# Mutating a nanobody against a Heyndrickxia SCP2 domain-containing protein

Target, the SCP2 domain-containing protein from Heyndrickxia: MDSFFERLIQELDNRKHLNALFPNRPIMIKFVCDKEEWGLYISKNSCSIMKKDIGESNLEIHASKPILCHLLNGHIRLSQLVKNNELTLYGSYRLSLLLESILWLSKDYQIA

Starting nanobody, numbered sequentially along the chain: QVQLVESGGGLVQAGGSLRLSCAASGSTSGINIMGWYRQAPGKQRELVAAISGLGRTNYADSVKGRFTISRGNAKNTVYLQMNSLSVEDTAVYYCAATNMYISPRNVREEDFAYWGQGTQVTVSS

Here is the predicted structure of the unmutated complex.
């Protein structure tokens, strides 16, 4: 998980034009995997990820670790994982579409 | 629990060079950003340089081109090569680290969870 988060942040930093997709009001997306929670914080000009135990979120995503890694790599669309019952969403559907767009447009085209 | 230990500070003549080192110990596997801050007497602590686990860097304008931050192969050690030093570089230099995944361009002082005790750098004329 850590290497996927680090690469996502680097790709967003390399692709500054994607900041146009970022909301003016900050949002929190929570990922829940086994016993761990991770927060993806998105604001107008910044994106950060950290482990969080507590907090409200605008979108909450539950999946196994392998599924979350595939999503974060951009190998499979969020909507496809939901359709396949491999991932569960709670909260804003509109934010799920935003997240899907960000992850798809930032995917790593060069994988070792 | 992460502990940061600085070394390499001291007295140096203006125009000279110093190399600072910082070693992280403890539960270091989650550390992403490491960096250097400095505080001169009577001034606020300021960012000098930051580096990510993938090697992206950010520098304060006042040190750009003179200082180089780098990270050891194991990613638990950070170095600051300081060239062309002037009296304005005199300060206590602090190593800092965070588990947060963020661009070094966007990281703020309050985002750093772990701090060293500092090492004095004094530049004489």
């Amino acid at each position: 998980m850590d290497s996927f988060f680090e690469r996502l942040i680097q790709e967003l930093d390399n692709r500054k034009h994607l900041n146009a997709l970022f909301p003016n009001r900050p949002i929190m997306i929570k990922f829940v995997c086994d016993k761990e929670e991770w927060g993806l914080y998105i604001s107008k000009n910044s994106c950060s990820i950290m482990k969080k135990d507590i907090g409200e979120s605008n979108l909450e995503i539950h999946a196994s670790k392998p599924i979350l890694c595939h999503l974060l790599n951009g190998h499979i669309r969020l909507s496809q994982l939901v359709k396949n019952n491999e991932l569960t969403l709670y909260g804003s559907y509109r934010l799920s579409l935003l997240l899907e767009s960000i992850l798809w447009l930032s995917k790593d085209y060069q994988i070792a | 629990q992460v502990q940061l230990v600085e070394s390499g500070g001291g007295l140096v003549q203006a125009g000279g060079s110093l190399r600072l080192s910082c070693a992280a110990s403890g539960s270091t596997s989650g550390i992403n950003i490491m960096g250097w801050y400095r505080q001169a007497p009577g001034k606020q602590r300021e960012l000098v340089a930051a580096i990510s686990g993938l090697g992206r860097t950010n520098y304060a304008d006042s040190v750009k081109g003179r200082f180089t931050i780098s990270r050891g192969n194991a990613k638990n050690t950070v170095y600051l090569q300081m060239n062309s030093l002037s009296v304005e570089d005199t300060a206590v230099y602090y190593c800092a680290a965070t588990n947060m995944y963020i661009s070094p361009r966007n990281v703020r002082e309050e985002d750093f969870a772990y701090w060293g005790q500092g090492t004095q750098v004094t530049v004489s004329s």

All structures and binding effects described here are computed predictions, not measurements.

## L54F and Y101R

Should we expect L54F with Y101R to enhance affinity or reduce it? We should expect a large reduction. In our reference, the starting nanobody, CDR2 Leu54 rests against target Glu6, Arg7 and Gln10. CDR3 Tyr101 hydrogen-bonds to target Asp2, lies against Asp2, Phe5, Glu6 and Ile49, and pairs its backbone with that of Ile49. The mutant cannot be placed reliably, and we cannot divide the blame between its mutations.

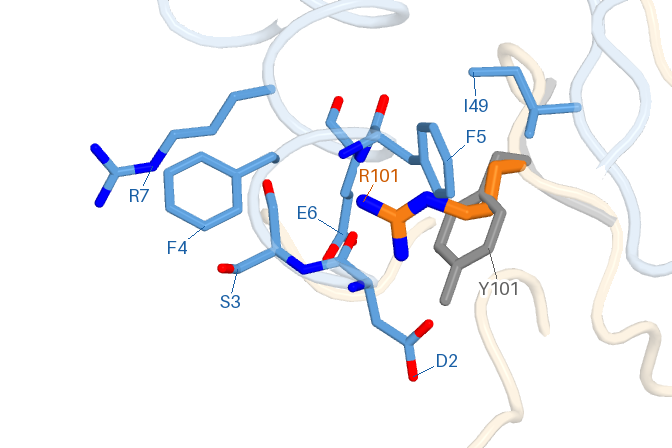
Y101R is overlaid on the reference pose near target Asp2, Phe5 and Glu6, with the old side chain gray, the new one orange and target residues blue. Each close-up shows one of several predicted models, with close polar atoms joined by dashes; the text goes by what most predictions agree on, which may be fewer bonds.

## L54V and M100L

Can we order L54V with M100L without worrying about losing binding? No, predicted binding drops sharply. Valine shortens the binder's reach toward the target helix, while leucine replaces the flexible Met100 beside target Ser48. No dependable pose emerges to explain the loss, but keeping both positions hydrophobic is evidently not enough.

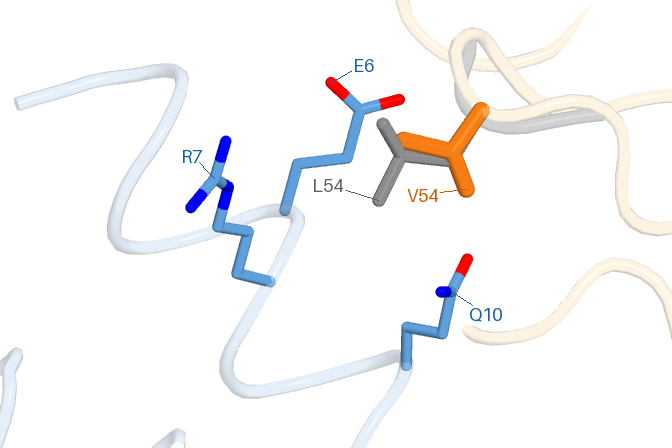
L54V is overlaid on the reference pose beside target Glu6, Arg7 and Gln10.

## G53I and Y101R

What do G53I and Y101R do to the interaction? They are predicted to loosen it greatly. Binder Gly53 hydrogen-bonds through its backbone to target Glu6. Isoleucine may strain that part of CDR2, and arginine may suit Tyr101's partly nonpolar site poorly, but the mutant's placement is too uncertain to tell.

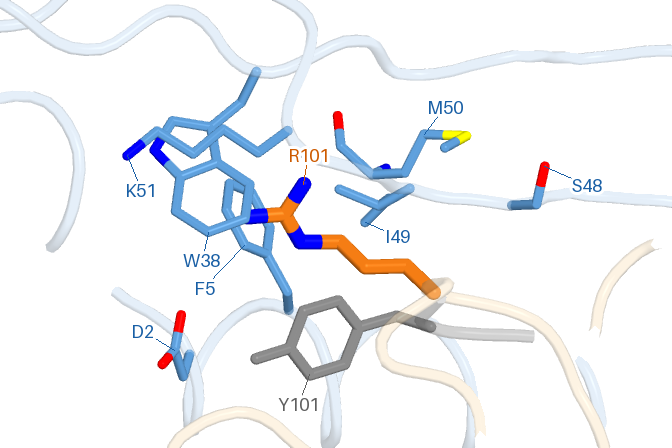
Y101R is laid onto the reference pose near target Asp2, Phe5 and Ile49.

## Y101L

Is Y101L a gain-of-affinity mutation? No, computed affinity falls steeply. Leucine lacks the hydroxyl that can bond to target Asp2, and it presents a different shape to Phe5 and Ile49. With no trustworthy pose, we cannot say which difference matters.

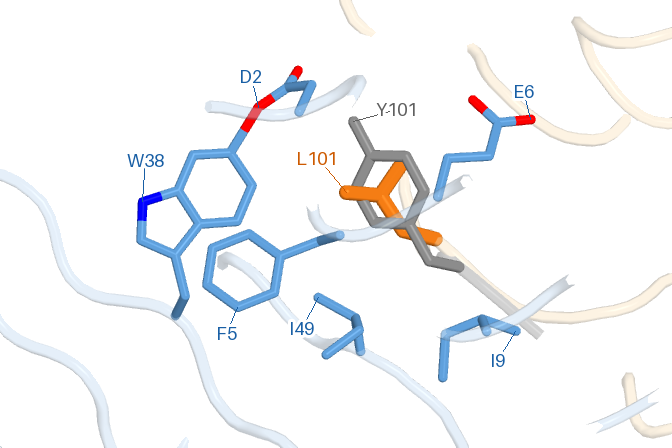
Y101L is shown with target Asp2, Phe5, Glu6 and Ile49.

## L54N

Is L54N expected to raise affinity or lower it? It is expected to lower it. Asparagine is close to leucine in size but polar, so it may cover the carbon portions of target Glu6, Arg7 and Gln10 less well. That remains an inference, since the mutant's binding mode is unresolved.

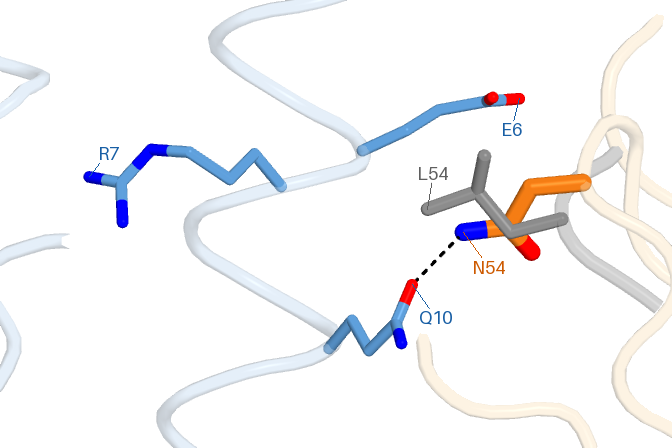
L54N is shown beside target Glu6, Arg7 and Gln10.

## G53F and R105S

Could we safely order G53F with R105S? No, binding is predicted to be far weaker. Binder Arg105 forms a salt bridge with target Asp13 while lying against the like-charged Lys16. Serine would remove both the attraction and the repulsion, and phenylalanine adds bulk where Gly53 meets target Glu6. There is no reliable pose to help separate these effects.

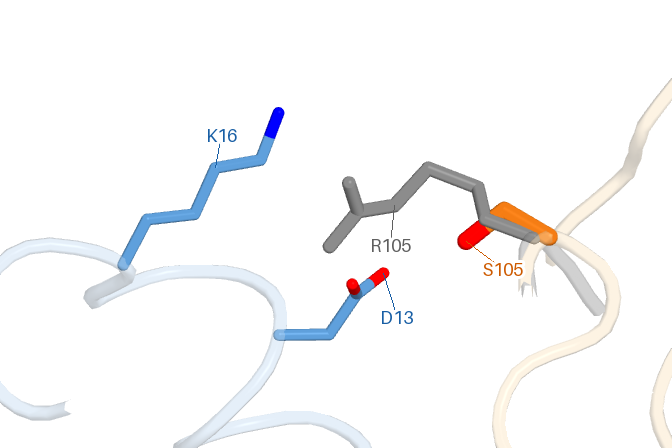
R105S is overlaid on the reference pose with target Asp13 and Lys16.

## L54H and R56S

What happens to the interaction with L54H and R56S? The modelled interaction becomes much looser. Binder Arg56 lies along target Gln10, forms a salt bridge with Asp13 and hydrogen-bonds to Asn14. Serine is probably too short for that role, and histidine makes position 54 more polar, though the mutant's actual contacts are uncertain.

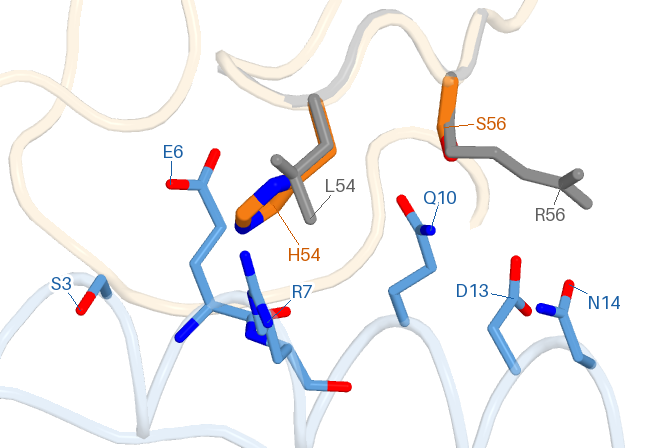
L54H and R56S are laid onto the reference pose along target Glu6, Gln10, Asp13 and Asn14.

## R56Y

Does R56Y gain affinity? Yes, predicted affinity improves. Tyrosine gives up arginine's bonds to target Asp13 and Asn14 but stays against Gln10. Elsewhere, binder Ser52 gains a hydrogen bond to target Glu6 and binder Asn106 gains one to Asp13, while Leu54 leaves target Gln10.

The ring may offer Gln10 a broad surface while letting both loops settle differently. A salt bridge, then, can be expendable. This mutant becomes the reference.

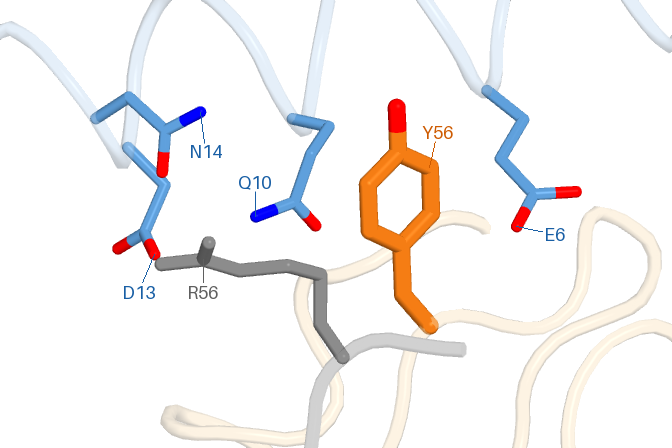
R56Y is shown with target Glu6, Gln10, Asp13 and Asn14.

## Y101R

On this reference, should Y101R alone enhance affinity or reduce it? It is expected to reduce it greatly. Tyrosine's fit against target Asp2, Phe5, Glu6 and Ile49 gives way to an undetermined pose. Despite the nearby acids, a charged side chain is probably costly beside the nonpolar Phe5 and Ile49.

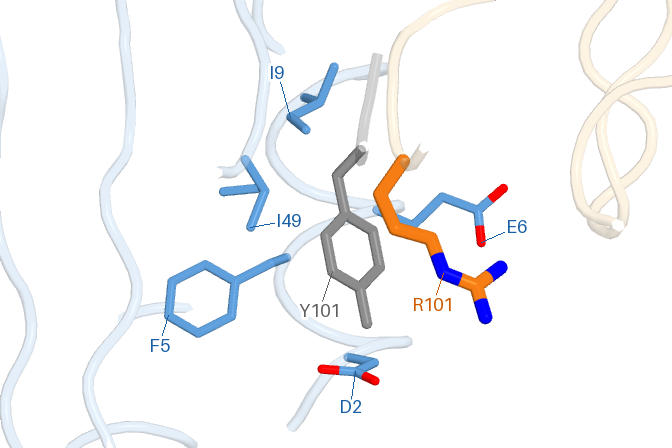
Y101R is shown among target Asp2, Phe5, Glu6, Ile9 and Ile49.

## M100I and Y101I

Can we order M100I with Y101I and keep our binding? Yes, binding is predicted to improve. Binder Ile101 loses the hydrogen bond to target Asp2 but keeps tyrosine's packing partners and the backbone pairing with Ile49. Binder Ile100 only grazes target Ser48 and Ile49, whereas methionine sat against Ser48. In CDR1, Asn32 gains a hydrogen bond to target Glu6.

Beta-branched residues favor an extended backbone, which may suit pairing with the target strand. That could explain the contrast with Leu101, but the backgrounds differ and neither isoleucine is tested alone. Both join the reference.

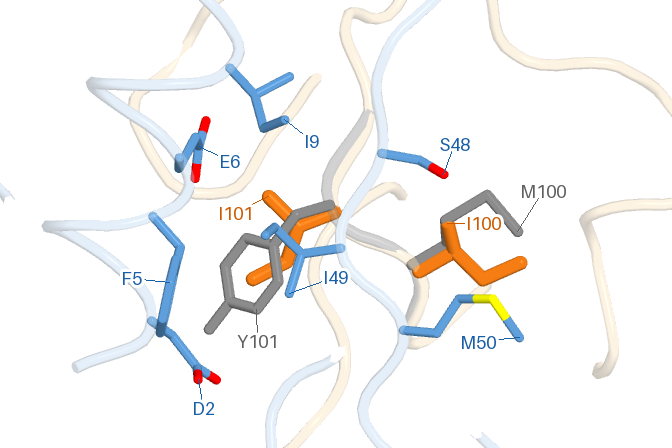
M100I and Y101I are shown with target Phe5, Ser48, Ile49 and Met50.

## Y56H and R105H

What do Y56H and R105H do to the interaction? They loosen it severely in the prediction. Binder His56 still meets target Gln10, as tyrosine does. His105, however, scarcely reaches target Asp13, losing arginine's salt bridge there and the hydrogen bond it now makes to Asn14. Histidine's shorter reach and mostly neutral state are plausible causes, though position 56 may contribute.

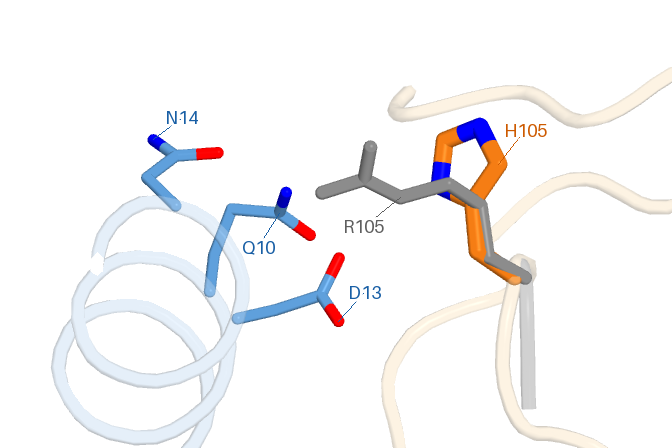
R105H is shown with target Gln10, Asp13 and Asn14.

## L54Y and Y56F

Is L54Y with Y56F a gain-of-affinity pair? No, modelled affinity is far lower. In the reference, Leu54 touches target Glu6 and bonds to it through the backbone, while Tyr56 covers target Gln10. A ring may be too bulky at 54, or the hydroxyl may matter at 56. The mutant yields no credible pose to settle the question.

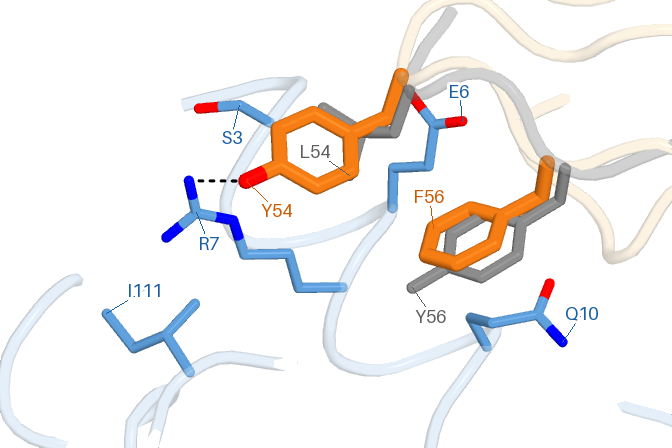
L54Y and Y56F are shown near target Glu6, Arg7 and Gln10.

## Y56G

Would you expect Y56G to strengthen binding or weaken it? It is predicted to weaken it greatly. Without its ring, position 56 loses target Gln10 and has no stable partner. The hydrogen bonds from binder Ser52, Arg105 and Asn106 to target Glu6, Asn14 and Asp13, respectively, also disappear, although Ile101 gains contact with target Ile9. Tyr56 thus seems to organize the interface beyond its own contact.

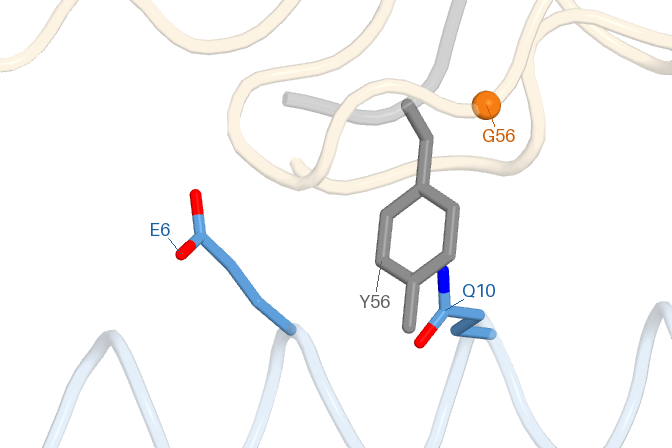
Y56G is shown with target Glu6 and Gln10.

## I102S and N106P

Can we order I102S with N106P without concern? No, a large loss of binding is expected. Binder Ile102 leans on target Ser48, while binder Asn106 bonds to target Asp13 and touches Ser46. Serine offers less packing surface, and proline removes the side-chain amide and constrains CDR3. Either could matter, and the mutant's pose is unresolved.

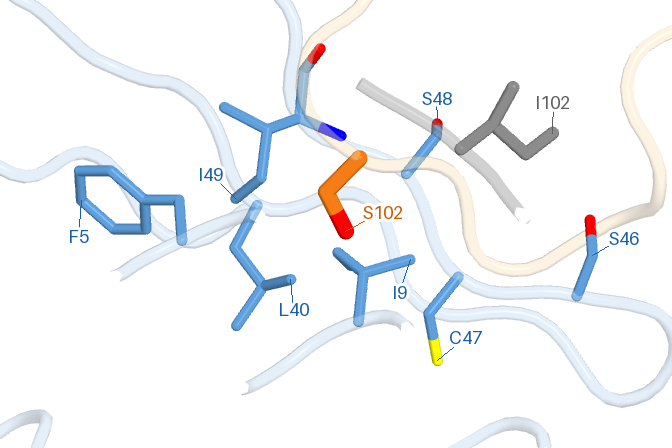
I102S is overlaid on the reference pose near target Ser46, Cys47, Ser48 and Ile49.

## G30I and N99D

How do G30I and N99D affect the interaction? They are predicted to tighten it. Binder Asn99 only brushes target Lys51, whereas Asp99 lies against Lys52 and forms a salt bridge with it. Binder Ile30 makes only glancing contact with target Lys51 and loses glycine's backbone hydrogen bond, which neighboring Ser29 now supplies.

An acid facing this lysine-bearing loop is an appealing explanation, but neither mutation is isolated. We carry both into the reference.

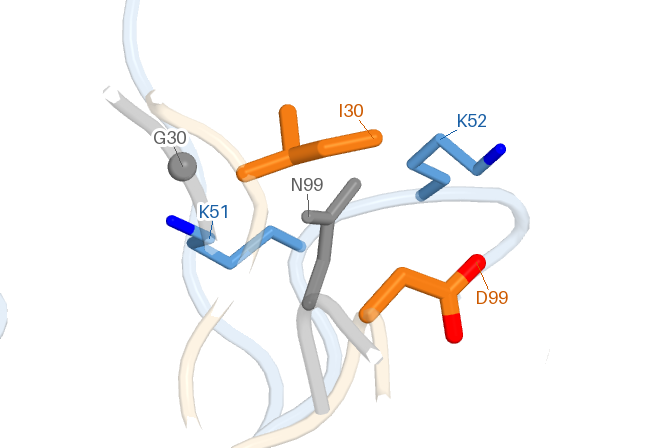
G30I and N99D are shown beside target Lys51 and Lys52.

## L54D and P104L

Do L54D and P104L increase affinity? No, computed affinity drops sharply. Replacing binder Leu54 with aspartate sets a negative charge against target Glu6, and Leu104 loses proline's faint contact with target Gln10. Binder Ser52 also lets go of Glu6, and binder Tyr56 and Ser103 let go of Gln10. New contacts from Ile30 to the target lysines do not compensate. Charge repulsion, a more flexible CDR3 or both may be responsible.

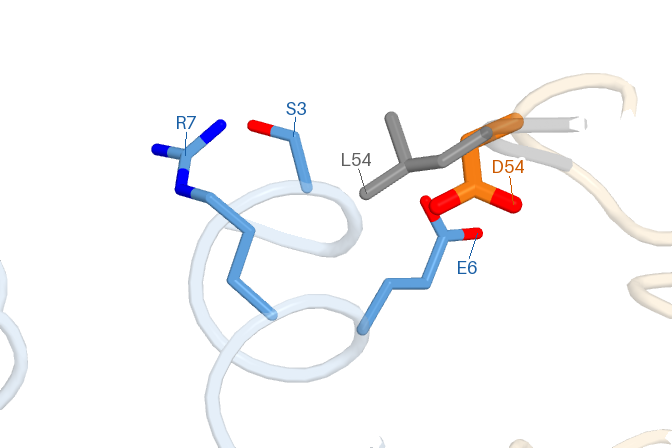
L54D is shown with target Ser3, Glu6 and Arg7.

## G53R

Is G53R expected to enhance affinity or reduce it? It is expected to reduce it. Like glycine in the current reference, arginine only skims target Glu6, and no salt bridge forms. Binder Ser29 also loses its backbone bond to target Lys51. The loop may need glycine's small size or flexibility, though the contacts do not establish this.

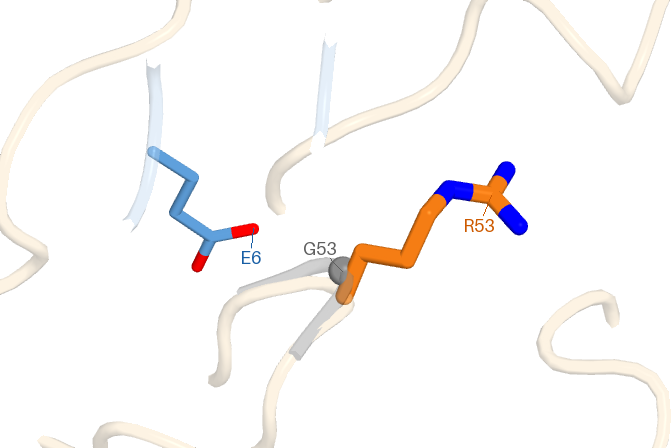
G53R is shown next to target Glu6.

## N32R and S52N

Can we order N32R with S52N without risking binding? No, predicted binding is much weaker. Binder Arg32 forms a salt bridge with target Asp2 and binder Asn52 bonds to Gln10, but both positions abandon their hydrogen bonds to Glu6.

Binder Leu54 gains contact with target Gln10 but loses its backbone bond to Glu6. Binder Arg105 bonds to the backbone of target Asp13 but approaches the like-charged Lys16. Binder Ser29 and Ile101 lose their links to target Lys51 and Asp2, respectively. The new contacts appear to be a poor trade for the arrangement around Glu6.

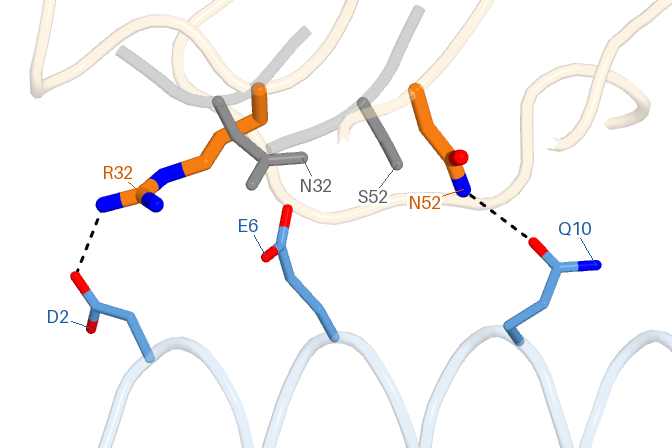
N32R and S52N are shown with target Asp2, Glu6 and Gln10.

## The design with G30I, R56Y, N99D, M100I and Y101I

The best design overall carries these five mutations. Its interface is confidently modelled, and it is predicted to bind far better than the start.

Its sequence: QVQLVESGGGLVQAGGSLRLSCAASGSTSIINIMGWYRQAPGKQRELVAAISGLGYTNYADSVKGRFTISRGNAKNTVYLQMNSLSVEDTAVYYCAATDIIISPRNVREEDFAYWGQGTQVTVSS

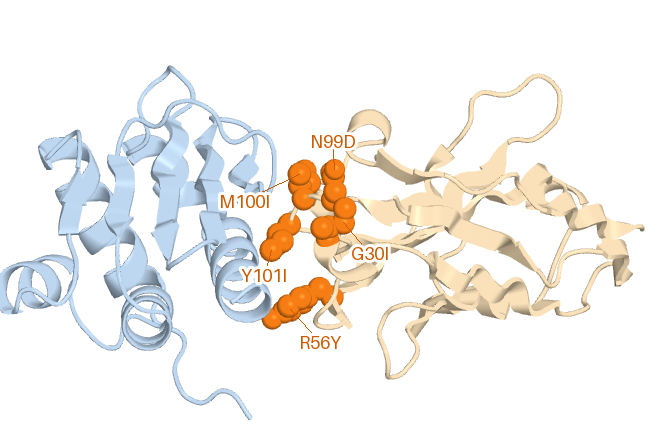
The whole final complex is shown with the target pale blue, the binder pale orange and the side chains that differ from the start as orange spheres.

So what does this target want? Along its helix, the predictions favor hydrogen bonds to Glu6 from binder Asn32, Ser52 and the Leu54 backbone. They favor Tyr56 against target Gln10, and the binder's polar Ser103 and Asn106 and positive Arg105 around target Asp13.

Along the target strand from Ser48 to Met50, they favor hydrophobic, beta-branched isoleucines at binder positions 100 to 102, with the backbone of 101 paired to target Ile49. At the adjoining loop, the favored design sets an acidic residue 99 against target Lys52.

The predictions argue against arginine or leucine at binder position 101, glycine at 56 and bulk at 53. Every mutant that replaces Leu54 also fares worse, although only asparagine is tested alone. Above all, they favor keeping the strand pairing and the network around target Glu6 intact, even when a mutation offers a new salt bridge.